# Editing a nanobody against a Thalassospira baseplate J-like protein

The target is a baseplate protein J-like domain-containing protein from Thalassospira, possibly a single domain of it. The binding site is largely nonpolar and spans helices, short stretches of strand and the adjoining loops.

Target sequence: MGESLGGPYSAVPDWPGRDASDIGHARITAFLVLDIQQSREKAEYVRNRIISQVATADPVLPEDDIVMNAYSVSIGPVTSVIEPTIDDTGEAPVAVHTADLLAAVERRIADIGTVWSGR

The binder is a 122-residue nanobody (VHH) that starts as: EVQLLESGGGEVQPGGSLRLSCAASGFTFSDYIMSWYRQAPGKQREWVSTIFQGGNTIYAESVKGRFTISRDNAKNTLYLQMSSLRAEDTAVYYCAKVDDDDISIGKTEFSWGQGTLVTVKP

Residues are numbered sequentially along each chain, not by an antibody scheme. Every structure and outcome here is a computed prediction, not a laboratory measurement.

At the start, the binder's framework and CDR2 loop lie against the target's helices, while its CDR3 loop reaches the target's A57–P62 and P77–T79 stretches. Each round edits the baseline, meaning the best binder so far, and is compared with it.

## Round 1: T50V, N56S and D100S

If the variant with T50V, N56S and D100S were made, would it be expected to lose grip on the target?

Prediction: Yes, its modelled grip would loosen greatly.

In the baseline, T50 rests on target V54, N56 hydrogen-bonds to the backbone of target A99, and D100 hydrogen-bonds to target V78 and T79. The variant has no reliable pose. Disrupted hydrogen bonds may be responsible, but no single edit can be blamed. The baseline stays.

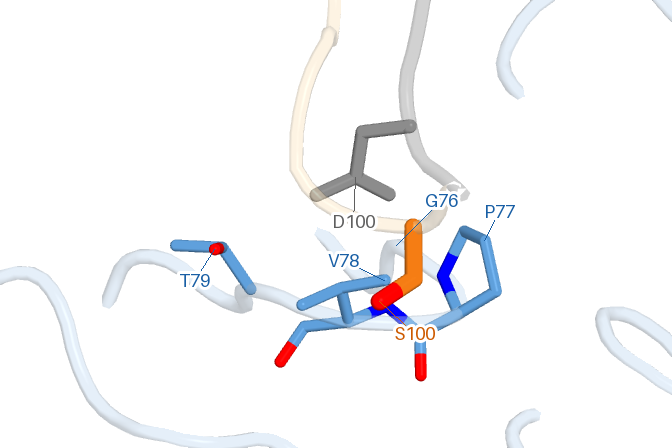
D100S near target P77, V78 and T79, with the variant laid onto the earlier pose, the old side chain gray, the new one orange and target residues blue. These views use one predicted model apiece and draw its polar contacts as dashes; the text follows the consensus of the predictions, so the two can differ.

## Round 2: K107R

Is the K107R variant predicted to strengthen or weaken binding to the target?

Prediction: It is expected to weaken binding sharply.

K107, in CDR3, lies against target V60 and P62. Arginine keeps the positive charge but has a broader tip, and with it this binder cannot be placed with confidence. The old contacts do not explain so large an effect. The edit is dropped.

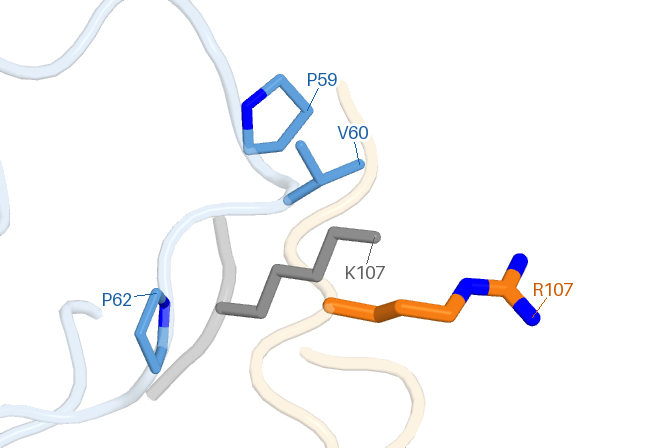
K107R beside target P59, V60 and P62.

## Round 3: F52N, G106I and F110T

Could F52N, G106I and F110T cost the binder some of its predicted grip?

Prediction: Yes, the computed grip loosens a great deal.

F52, in CDR2, sits among target I50, V54, A99 and L102. In CDR3, the G106 backbone hydrogen-bonds to target Q53, and F110 covers target A57 and D58. No dependable pose emerges after the edits. Removing the aromatic rings or crowding the glycine position could each contribute, and none of the edits is kept.

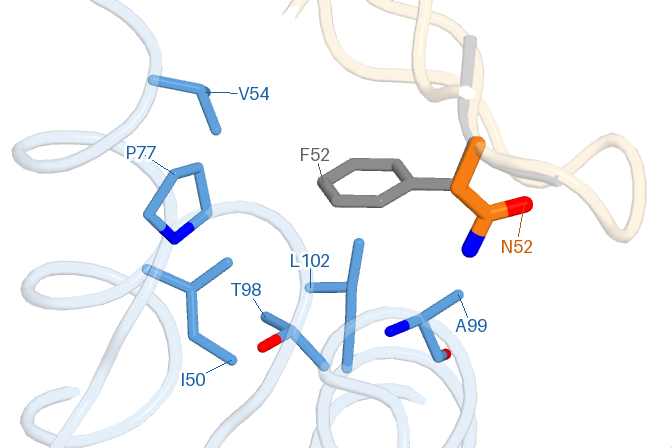
F52N among target I50, V54, A99 and L102, with the variant laid onto the earlier pose.

## Round 4: F52Y

Does F52Y weaken or strengthen predicted binding?

Prediction: It weakens modelled binding severely.

Tyrosine adds only a hydroxyl to the ring facing target I50, V54, A99 and L102, yet the binder's placement becomes uncertain. This nonpolar patch probably accommodates polar groups poorly, which would also fit the result with asparagine. The baseline keeps F52.

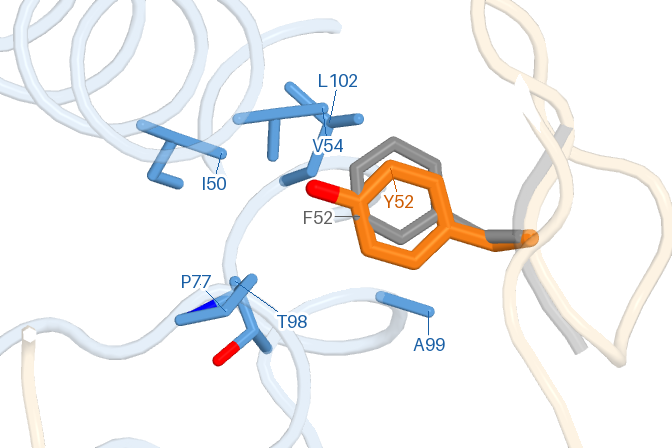
F52Y among target I50, V54, A99 and L102.

## Round 5: K107L

If the K107L variant were made, would it be expected to lose grip?

Prediction: Yes, its computed grip would loosen.

Leucine might seem suited to target V60 and P62, the nonpolar residues that the lysine touches, but the variant finds no convincing pose. The position may need length or positive charge, and leucine gives up both. The edit is discarded.

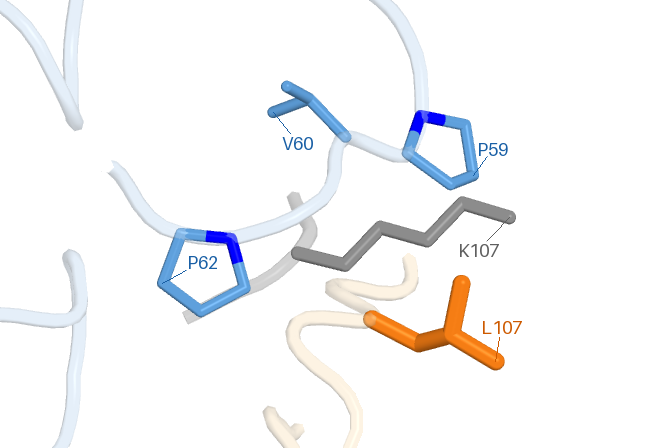
K107L beside target P59, V60 and P62.

## Round 6: I58D

Is the I58D variant predicted to strengthen or weaken binding?

Prediction: It is expected to weaken it.

The binder's I58, in CDR2, makes a hydrophobic contact with target I51. Aspartate is shorter, and its charge is costly to shield from water, which may explain why the variant lacks a well-defined pose. The baseline is unchanged.

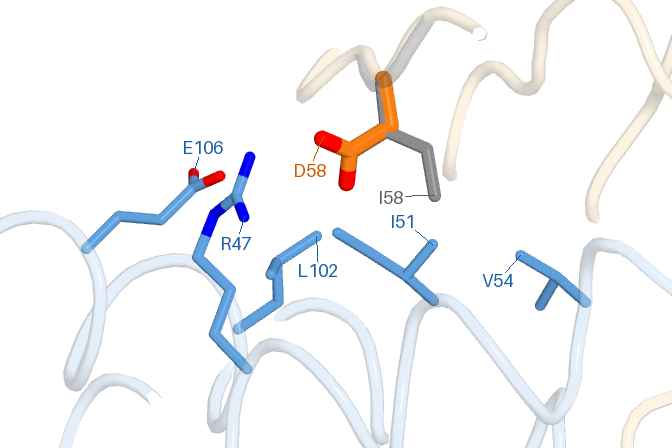
I58D near target R47, I51 and V54, with the variant laid onto the earlier pose.

## Round 7: T50D

Could T50D cost the binder some of its predicted grip?

Prediction: Yes, the modelled grip loosens greatly.

T50, in CDR2, touches target V54, and with aspartate there the complex cannot be modelled reliably. A valine side chain offers a carboxylate no hydrogen-bonding partner, so an unsatisfied charge is a likely cause. T50 stays.

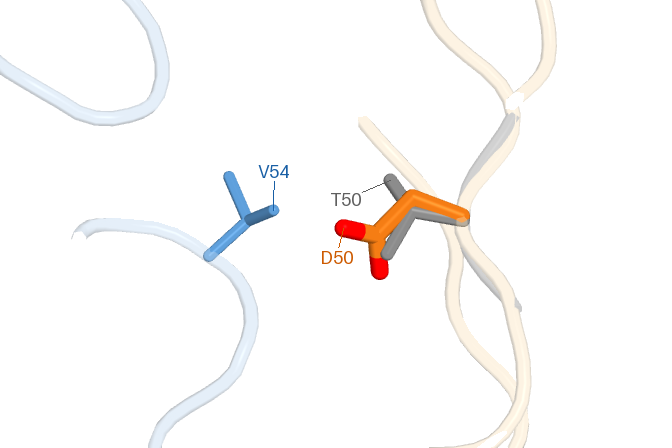
T50D beside target V54, with the variant laid onto the earlier pose.

## Round 8: F110R

Does F110R weaken or strengthen predicted binding?

Prediction: It strengthens computed binding by a wide margin.

Where F110 lies on target A57 and D58, R110 hydrogen-bonds to the backbone of target V54 and T56. These sit at the end of a helix, where exposed carbonyl oxygens plausibly suit arginine's hydrogen-bond donors.

The pose also shifts. Binder G106 and T108 gain backbone-to-backbone hydrogen bonds with target L61 and P59, respectively. Binder I33 and V98 leave target P77, and binder N56 loses its bond to target A99. The gains appear to outweigh the losses, and this variant becomes the baseline.

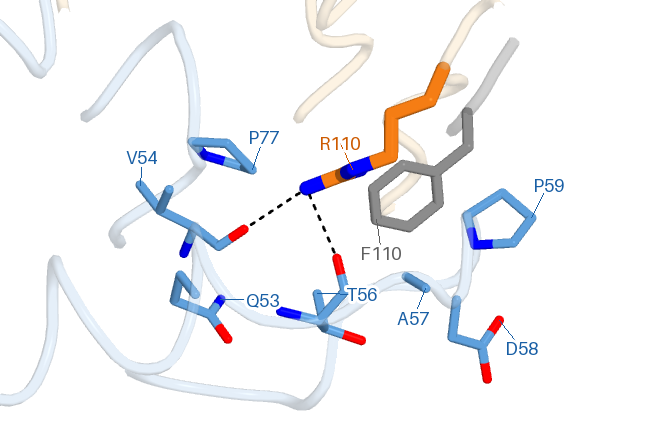
F110R beside target V54, T56, A57 and D58.

## Round 9: N56P, D101E and I103V

If the variant with N56P, D101E and I103V were made, would it be expected to lose grip?

Prediction: Yes, its modelled grip would loosen.

In this baseline, D101 in CDR3 fits against target G76 and V78 and hydrogen-bonds to the backbone of V78 and T79. The longer E101 holds no lasting contact. Neither does P56, where the binder's asparagine grazes target A99, L102 and A103.

Binder V103 settles on target T79, which isoleucine only brushes, and binder W47, V98 and D100 gain packing. Losing the D101 bonds may outweigh these gains, though that edit is not tested alone. All three are dropped.

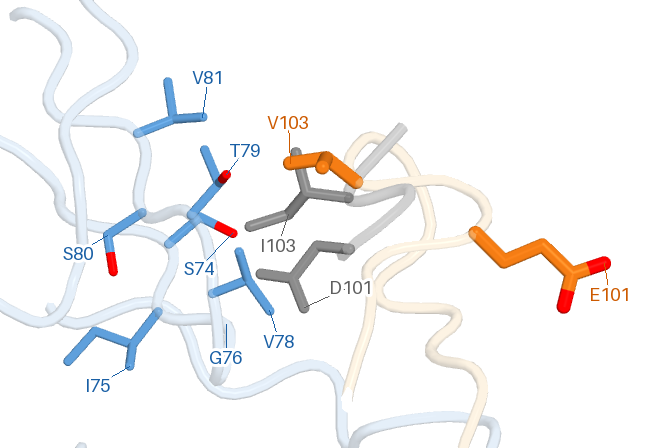
I103V and D101E near target G76, V78, T79, S80 and V81.

## Round 10: G106S

Is the G106S variant predicted to strengthen or weaken binding?

Prediction: It is expected to weaken binding greatly.

The binder's G106 pairs its backbone with that of target L61, while the serine variant has no trustworthy pose. The loop may need glycine's small size or flexibility, a reading consistent with the earlier variant containing G106I. Glycine is retained.

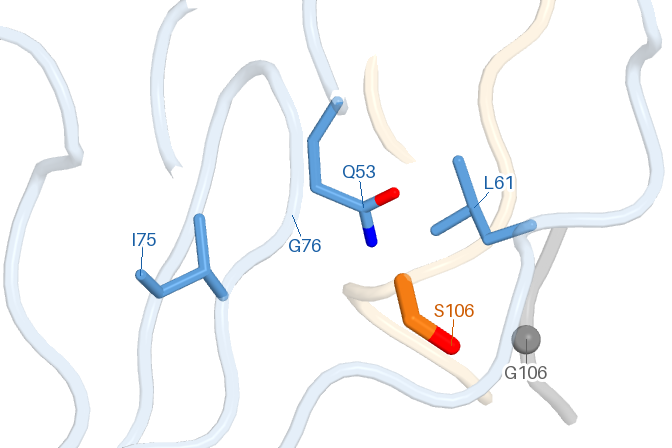
G106S near target Q53, L61, I75 and G76, with the variant laid onto the earlier pose.

## Round 11: I33V, N56Y and E109I

Could I33V, N56Y and E109I cost the binder some of its predicted grip?

Prediction: Yes, the computed grip loosens sharply.

In CDR1, I33 rests on target V78, whereas V33 only skims target P77. In CDR3, I109 gives up the glutamate's contact with target P59. Binder Y56 engages more than asparagine does, lying against target L102 and E106 and hydrogen-bonding to the latter.

The pose shifts, adding contacts for binder Y37, V98 and D100 but breaking the bond between binder G106 and target L61. A loosened hold on that target loop may be the cause, although the edits cannot be separated. The baseline stands.

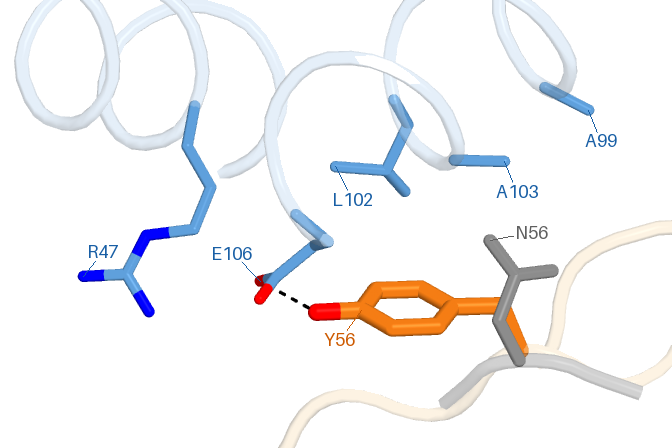
N56Y near target A99, L102, A103 and E106.

## Round 12: K107R

Does K107R weaken or strengthen predicted binding on the current baseline?

Prediction: It strengthens modelled binding.

Lysine and arginine both lie against target P59, so the contacts do not explain the gain. The same edit fares badly in round 2, and the only sequence difference is F110R. The shifted pose may therefore suit arginine better. K107R joins the baseline.

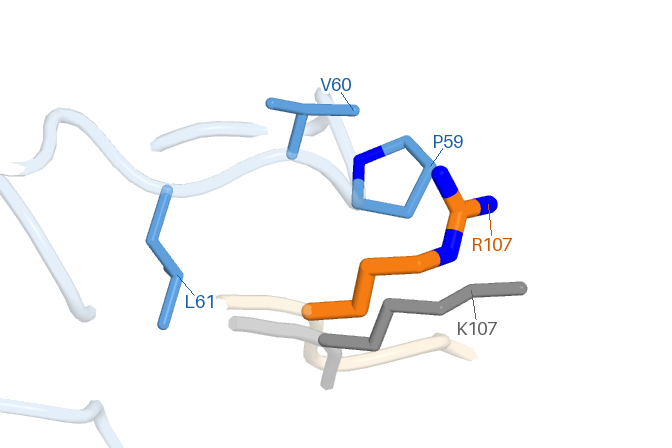
K107R beside target P59, V60 and L61.

## Round 13: S104R

If the S104R variant were made, would it be expected to lose grip?

Prediction: No, its computed grip stays about the same.

Neither serine nor arginine at this CDR3 position touches the target consistently, which probably explains the tolerance. Binder D101 picks up contact with target T79 to no clear benefit. The edit is not carried forward.

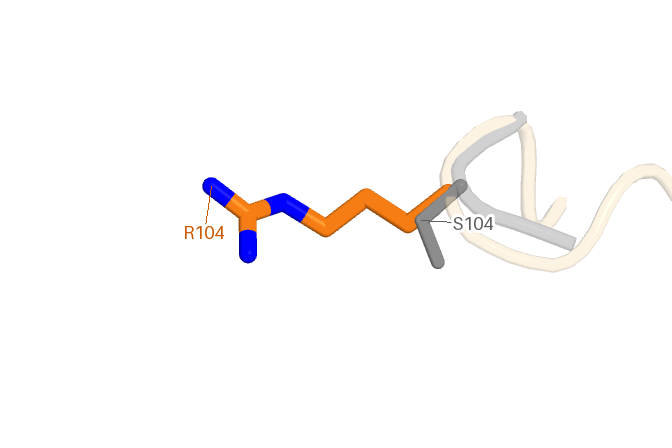
S104R, with no target residue close enough to be drawn.

## Round 14: R107E

Is the R107E variant predicted to strengthen or weaken binding?

Prediction: It is expected to weaken binding severely.

Glutamate reverses the charge and loses the arginine's contact with target P59. Binder D101 also releases target G76 and V78, while binder D100 takes up contacts with target V78 and T79. The edit seems to disturb how CDR3 sits, perhaps through repulsion from target D58. R107 stays.

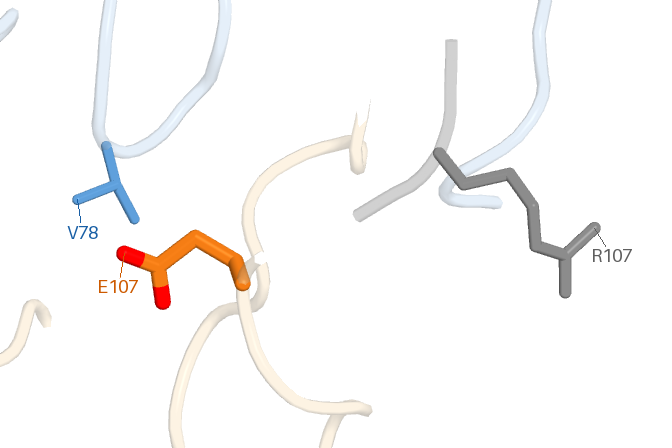
R107E and target V78, with the old binder laid onto the new pose.

## Round 15: I33V, N56K and I103L

Could I33V, N56K and I103L cost the binder some of its predicted grip?

Prediction: No, the modelled grip tightens.

Where binder N56 hardly reaches the helix, K56 lies along target L102 and A103 and forms a salt bridge with target E106. Binder V33 keeps the contact with target V78, L103 trades target T79 for S74, and framework W47 gains contact with target V54. The salt bridge is a plausible contributor, but the gain belongs to the three edits together. All are kept.

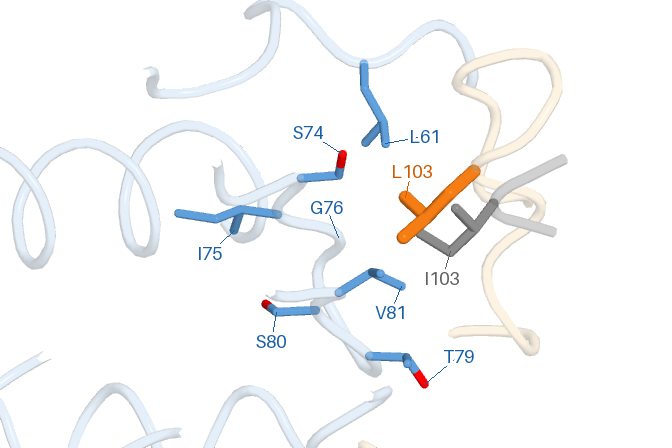
I103L near target S74, T79, S80 and V81.

## The best design overall

The round 15 variant carries I33V, N56K, I103L, K107R and F110R. It is predicted to bind far better than the start, with a confidently modelled interface.

Final sequence: EVQLLESGGGEVQPGGSLRLSCAASGFTFSDYVMSWYRQAPGKQREWVSTIFQGGKTIYAESVKGRFTISRDNAKNTLYLQMSSLRAEDTAVYYCAKVDDDDLSIGRTERSWGQGTLVTVKP

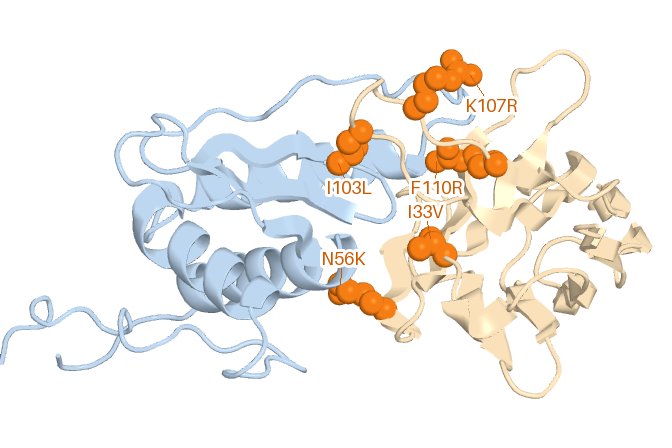
The whole final complex, with the target pale blue, the binder pale orange and side chains that differ from the start as orange spheres.

## What does this target want from a binder?

The predictions favor a CDR3 that hydrogen-bonds to the target's backbone. Binder R110, the clearest single gain, reaches target V54 and T56. Binder G106 and T108 pair with target L61 and P59, and the short D101 meets target V78 and T79. Arginine is favored at binder position 107, but only once R110 is present.

They also favor uncharged packing around the target's helices, supplied by binder Y37, W47, T50, F52, I58 and W112. A lysine at binder position 56 can reach target E106, though it is tested only alongside V33 and L103.

On the binder, the predictions argue against acidic residues at 50, 58 and 107, leucine at 107 in the starting design, polar replacements for F52 and a side chain at 106. Changes to D101 and E109 also look risky, though that evidence comes only from combined edits.